Biochemist: The target is a helix-turn-helix domain-containing protein from Amycolatopsis. The site mixes exposed leucines, valines and a tryptophan with glutamines and arginines. How does a binder cover the greasy side chains while accommodating their polar neighbours?

The target sequence is MSYTEFCDAGSSVFLTIRQTAWLLGVSESRVSWAIRVGLLRAVRRRSRVAIPVADVQRVLAGGDVR

The starting minibinder, 86 residues long, is GAHLSKEERMRRIIRRYRRKLKALGPAALEAFERVARAVMNGEPREARRVIRSTKSPKVAMLLLTFIARMLNVMEGLEEEEEEEEQ

Backbone model:
Amino acid sequence: MSYTEFCDAGSSVFLTIRQTAWLLGVSESRVSWAIRVGLLRAVRRRSRVAIPVADVQRVLAGGDVR
Amino acid sequence: GAHLSKEERMRRIIRRYRRKLKALGPAALEAFERVARAVMNGEPREARRVIRSTKSPKVAMLLLTFIARMLNVMEGLEEEEEEEEQ
Repeated sequence: MSYTEFCDAGSSVFLTIRQTAWLLGVSESRVSWAIRVGLLRAVRRRSRVAIPVADVQRVLAGGDVR
Repeated sequence: GAHLSKEERMRRIIRRYRRKLKALGPAALEAFERVARAVMNGEPREARRVIRSTKSPKVAMLLLTFIARMLNVMEGLEEEEEEEEQ
């Protein structure tokens, strides 16, 4: 368990891969692909991959994930 | 805290974000109300549509943060399933 979760005072909120897929209307595989190609950042929190809300916002503002 | 139920935690989140969006104007408040309803109804397409219609990055970020907090509570808040006896 990492120091990173601990330093999150007043900082960004995160979504899981499943939550991101739900929100964007795409499969979890599509979200994983987006992470792999750099469209979405992913950080490890505890034992899970977490995607910053700011990255999801950027994707939505620039159009849908295609 | 007190012994807050899942529903009470969700109500507190809704109240907090309604206030934040209301402070940004009537259009932001209306967007919030639509997103809150979409989350409660499990309708991500509607939530996404509302967020994409707003031109304010601040409003969009607040709406997305609201969604993330609501989803976390709805999914049991404790993603640490290690001790979630079923």

Structural biologist: It begins by laying helices 3 and 4 across the site, with an acidic tail nearby. All the structures and binding outcomes here are computed predictions, and none comes from an assay.

Biochemist: The first round changes the binder's P to L at position 44 and P to S at position 57. What happens?

Structural biologist: Predicted affinity decreases, so the start remains the working design. In helix 3, L44 rests against target W22 as proline does. In helix 4, S57 loses proline's backbone hydrogen bond to target Q57, which may contribute.

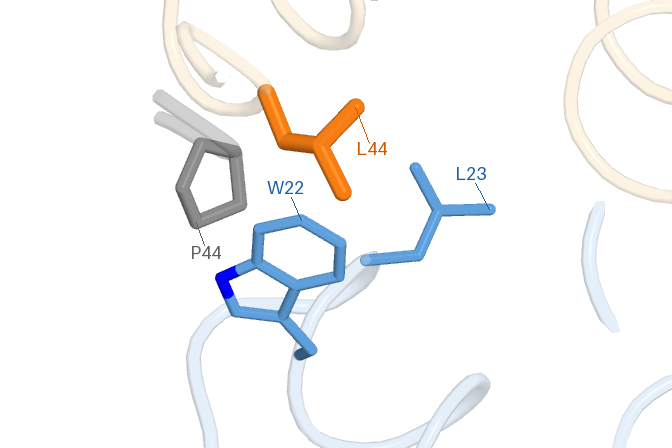
P to L at position 44, with the old side chain gray, the new one orange, and target W22 and L23 blue. Here and below, any dashes link polar atoms that lie close in one sampled model; the text counts only contacts that most of the models share.

Biochemist: What about T to S at position 65 and E to P at position 81?

Structural biologist: The pair is superior by the score and is kept. Position 65, in helix 4, contacts target V13 with or without threonine's methyl group, and tail position 81 has no lasting contact either way. The contacts leave the gain unexplained.

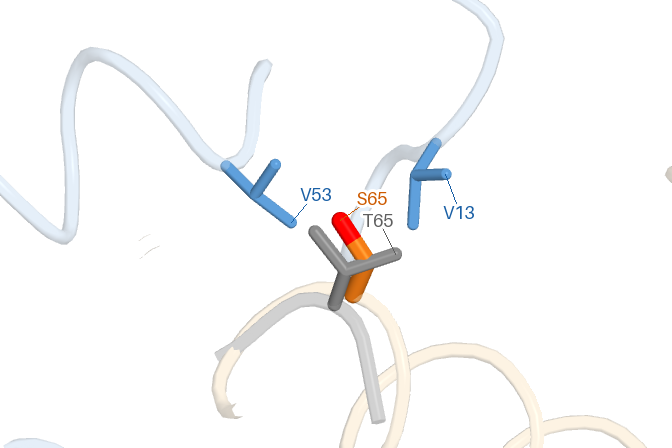
T to S at position 65, with target V13 and V53.

Biochemist: And G to S at position 1, N to G at position 72 and E to Q at position 80?

Structural biologist: Predicted affinity increases, and all three carry forward. Tail residue 80 trades a salt bridge with target R45 for a hydrogen bond to the backbone of target F14. In helix 4, residue 72 gives up its hydrogen bond to target Q19, while residue 1 has no steady partner. No single mutation can take the credit.

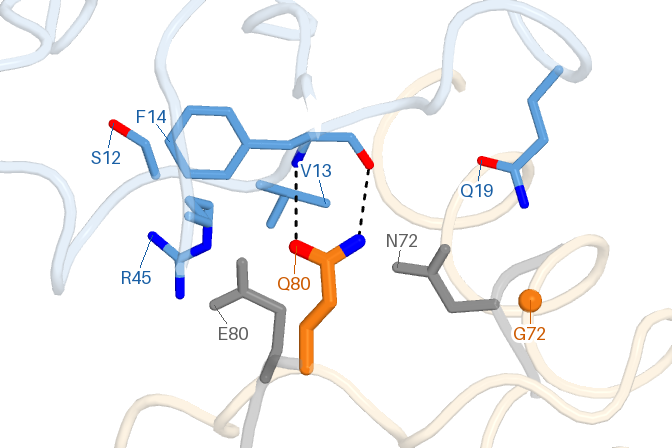
E to Q at position 80 and N to G at position 72, with target F14, Q19 and R45.

Biochemist: How about R to Q at position 48, L to M at position 64 and E to R at position 75?

Structural biologist: Predicted affinity is far lower, so the working design stands. Binder Q48 still bonds to the target backbone, and M64 touches more of the hydrophobic patch than leucine does. But R75 loses glutamate's hydrogen bond to target Q19 and brings positive charge near target R18. Repulsion may contribute, although the whole pose also shifts.

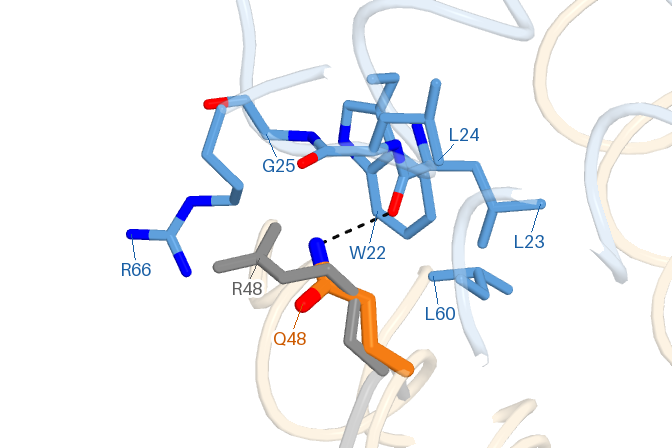
R to Q at position 48, with target L23, L24 and L60.

Biochemist: What follows from E to D at position 43, A to K at position 68 and L to W at position 77?

Structural biologist: That variant is far inferior by the score and is dropped. In helix 4, A68 sits against target L15. Lysine adds hydrogen bonds to target F14 and Q19, but the binder shifts and residues 60 and 61 lose contact with target Q57, perhaps because lysine needs more room. In the loops, residue 43 still grazes target W22, and residue 77 loses its faint contacts.

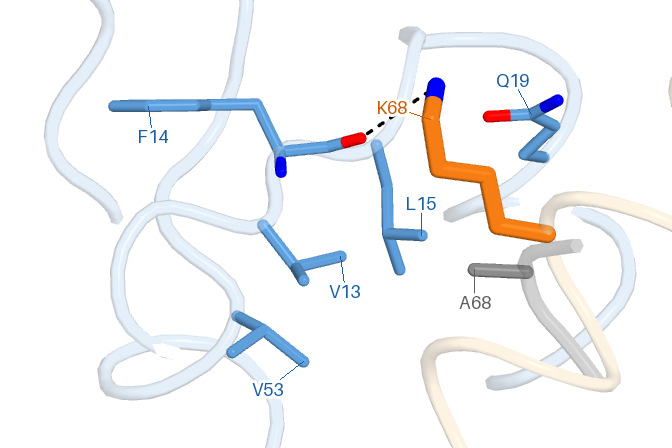
A to K at position 68, with target F14, L15 and Q19.

Biochemist: And E to Q at position 8 with E to L at position 84?

Structural biologist: Predicted affinity is essentially unchanged, and neither is kept. These positions, in helix 1 and the tail, lack steady target contacts before and after.

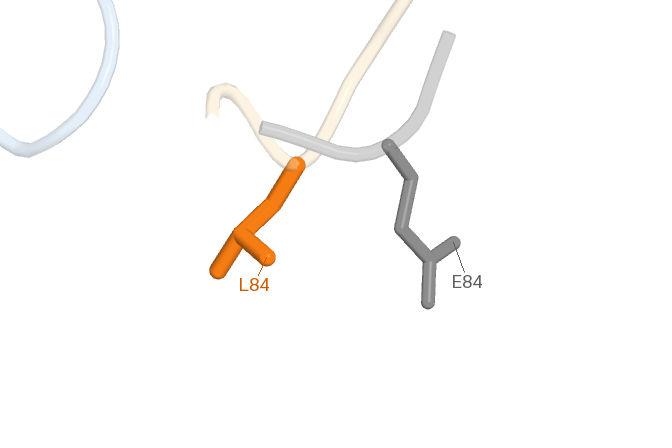
E to L at position 84, with the old binder laid onto the new pose and no target residue close enough to draw.

Biochemist: The next round has A to I at position 47, M to I at position 61 and E to L at position 84 again. How does it fare?

Structural biologist: Predicted affinity is higher, and all three enter the working design. In helix 3, A47 hardly reaches target L23, whereas isoleucine lies against both W22 and L23, plausibly burying more nonpolar surface. In helix 4, I61 keeps target A54 and Q57 but loses V53, and E75 gains a salt bridge with target R18. Binder L84 has no steady partner. Position 47 is a likely contributor, though it is not isolated.

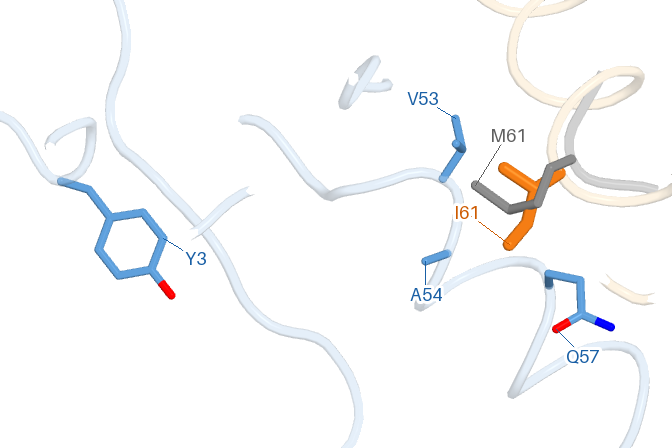
M to I at position 61, with target V53, A54 and Q57.

Biochemist: What about E to D at position 43 and R to F at position 69?

Structural biologist: They are about level by the score and are left behind. Residue 43 still only brushes target W22, and in helix 4 the new ring meets target V13 as arginine does.

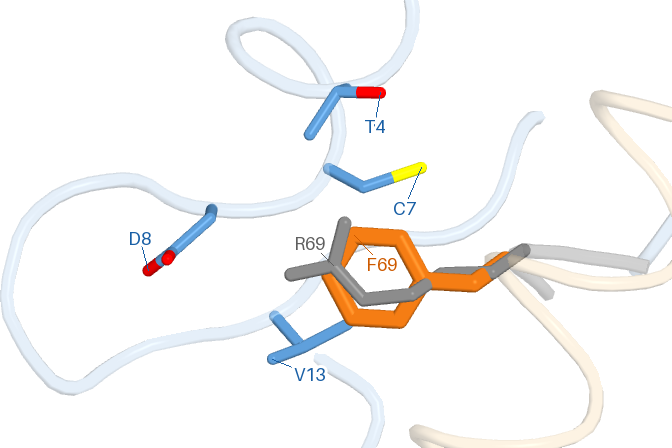
R to F at position 69, with target T4, C7, D8 and V13.

Biochemist: Then E to R at position 43, I to M at position 47 and E to S at position 83?

Structural biologist: Predicted affinity holds about steady, so the working design stays. Methionine covers target W22 and L23 like isoleucine, and the two loop positions lose only marginal contacts.

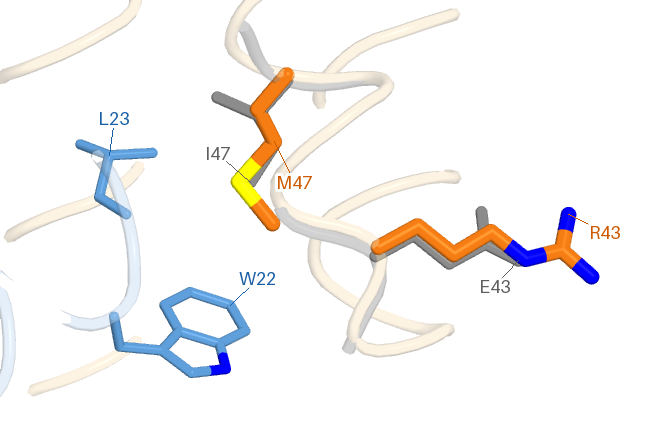
I to M at position 47 and E to R at position 43, with target W22 and L23.

Biochemist: How do S to D at position 65 and E to D at positions 78 and 83 compare?

Structural biologist: They are inferior by the score and are discarded. D65 still meets target V13, but placing a carboxylate against valine probably costs hydration. The shorter D78 loses the salt bridge to target R46, and D83 loses a faint contact with target S11. Binder Q80 also loses its hydrogen bond to target F14.

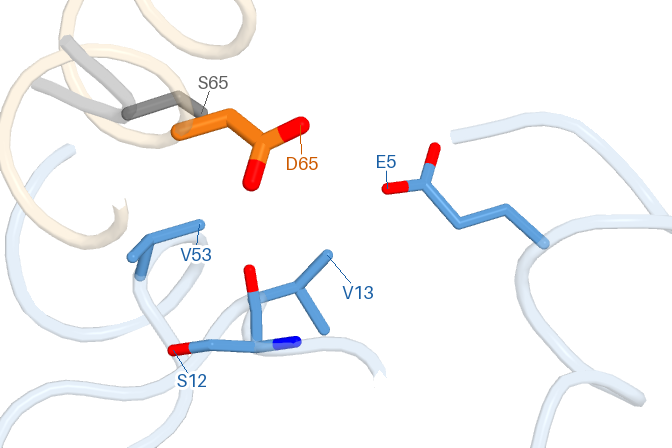
S to D at position 65, with target E5, V13 and V53.

Biochemist: And I to L at position 51 with R to L at position 52?

Structural biologist: Predicted affinity scarcely moves, and neither is adopted. Both helix 3 positions touch target L60 before and after, suggesting that leucine can stand in for isoleucine or for arginine's hydrocarbon stem.

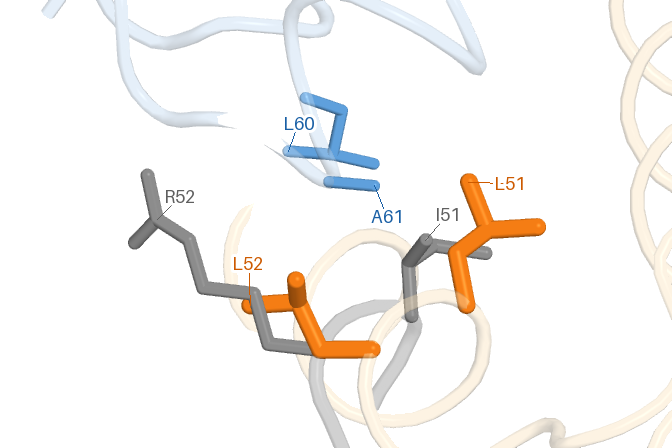
R to L at position 52 and I to L at position 51, with target L60 and A61.

Biochemist: What comes of I to L at position 47, R to V at position 48 and Q to W at position 80?

Structural biologist: It is roughly a tie by the score, so the working design remains. L47 retains target W22 and L23. V48 loses arginine's hydrogen bond to the backbone of target L23, while W80 keeps glutamine's contacts and spreads onto target R45, R46, R48 and A50. Gains and losses may cancel.

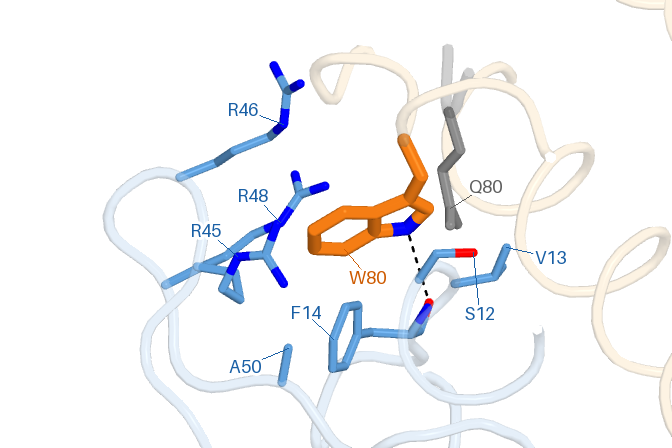
Q to W at position 80, with target V13, F14, R45, R46, R48 and A50.

Biochemist: What about the reversals G to N at position 72 and Q to E at position 80?

Structural biologist: Predicted affinity is about the same, and G72 and Q80 stay. N72 regains its hydrogen bond to target Q19, and E80 leaves target F14 for the salt bridge with R45. Both arrangements seem acceptable, which cautions against crediting the third round's gain to this pair.

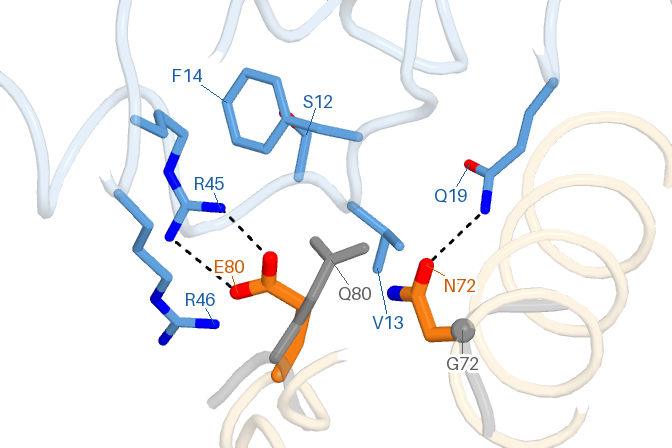
Q to E at position 80 and G to N at position 72, with target F14, Q19 and R45.

Biochemist: And P to A at position 57, L to F at position 64 and R to K at position 69?

Structural biologist: Predicted affinity decreases sharply, and none is kept. F64 meets the same target residues as leucine, L23, V53, V56 and Q57, but the pose shifts, possibly to fit the ring. A57 now touches target F6 instead of grazing Q57, and K69 loses arginine's contact with target V13.

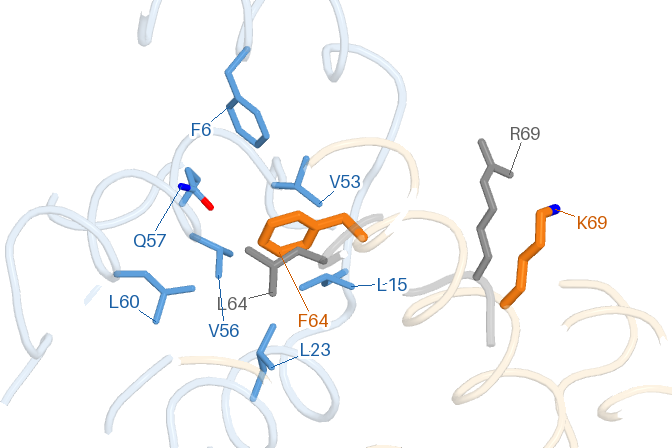
L to F at position 64 and R to K at position 69, with target L23, V53, V56 and Q57.

Biochemist: How about L to D at position 64, S to T at position 65 and E to D at position 83?

Structural biologist: This set is far inferior by the score and is dropped. The binder cannot be placed reliably, so its new contacts are unknown. A likely cause is the charge replacing L64 amid target L23, V53 and V56.

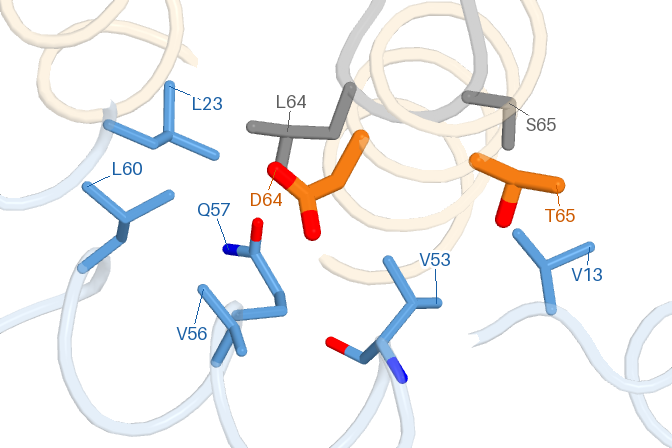
L to D at position 64 and S to T at position 65, with target V13, L23, V53 and V56.

Biochemist: What happens with S to H at position 65, E to L at position 75 and L to Y at position 77?

Structural biologist: Predicted affinity is much lower, leaving the working design in place. L75 cannot form glutamate's salt bridge to target R18 or its hydrogen bond to Q19. H65 still contacts target V13, and residue 77 still only skims the surface. The pose shifts and binder E78 parts from target R46, so both lost polar pairings and added bulk may matter.

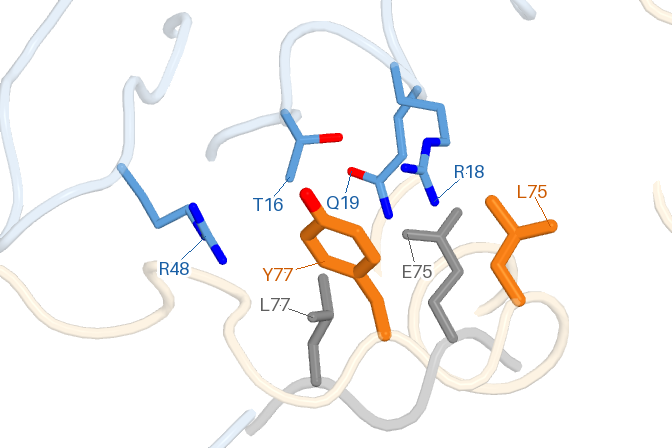
L to Y at position 77 and E to L at position 75, with target T16, R18, Q19 and R48.

Biochemist: Which design is best overall?

Structural biologist: The working design from the seventh round, which has a confidently modelled interface and far higher predicted affinity than the start. It carries S1, I47, I61, S65, G72, Q80, P81 and L84.

Its sequence is SAHLSKEERMRRIIRRYRRKLKALGPAALEAFERVARAVMNGEPREIRRVIRSTKSPKVAILLLSFIARMLGVMEGLEEQPEELEQ

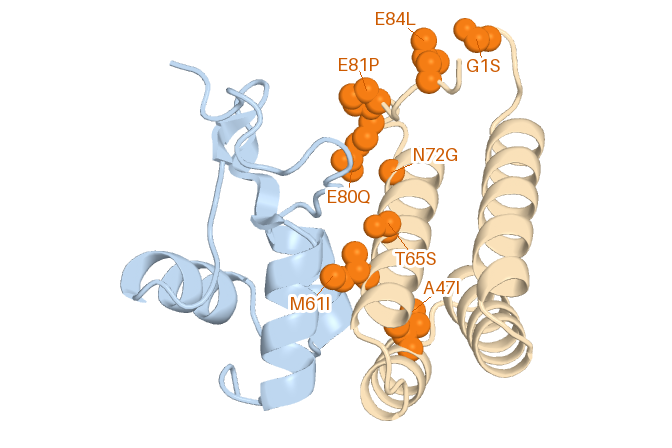
The final complex, with the target pale blue, the binder pale orange and side chains that differ from the start as orange spheres.

Biochemist: So what does this target want from a binder?

Structural biologist: The mutations come in groups, so each preference is an inference. The predictions favor aliphatic coverage of the hydrophobic patch: leucine at binder position 64 against target L23, V53 and V56, and isoleucine, leucine or methionine at 47 against target W22 and L23. Binder positions 48, 51 and 52 cover target L60 and tolerate some variety, while I61 and L71 extend the packing along helix 4.

They also favor small residues facing target V13 and L15, namely serine at 65 and alanine at 68. At the polar edge, they prefer glutamate at 75 for target R18 and Q19, and perhaps at 78 for target R46. They argue against charge or an aromatic ring at 64, bulk or charge at 65 and 68, and a positive or nonpolar side chain at 75.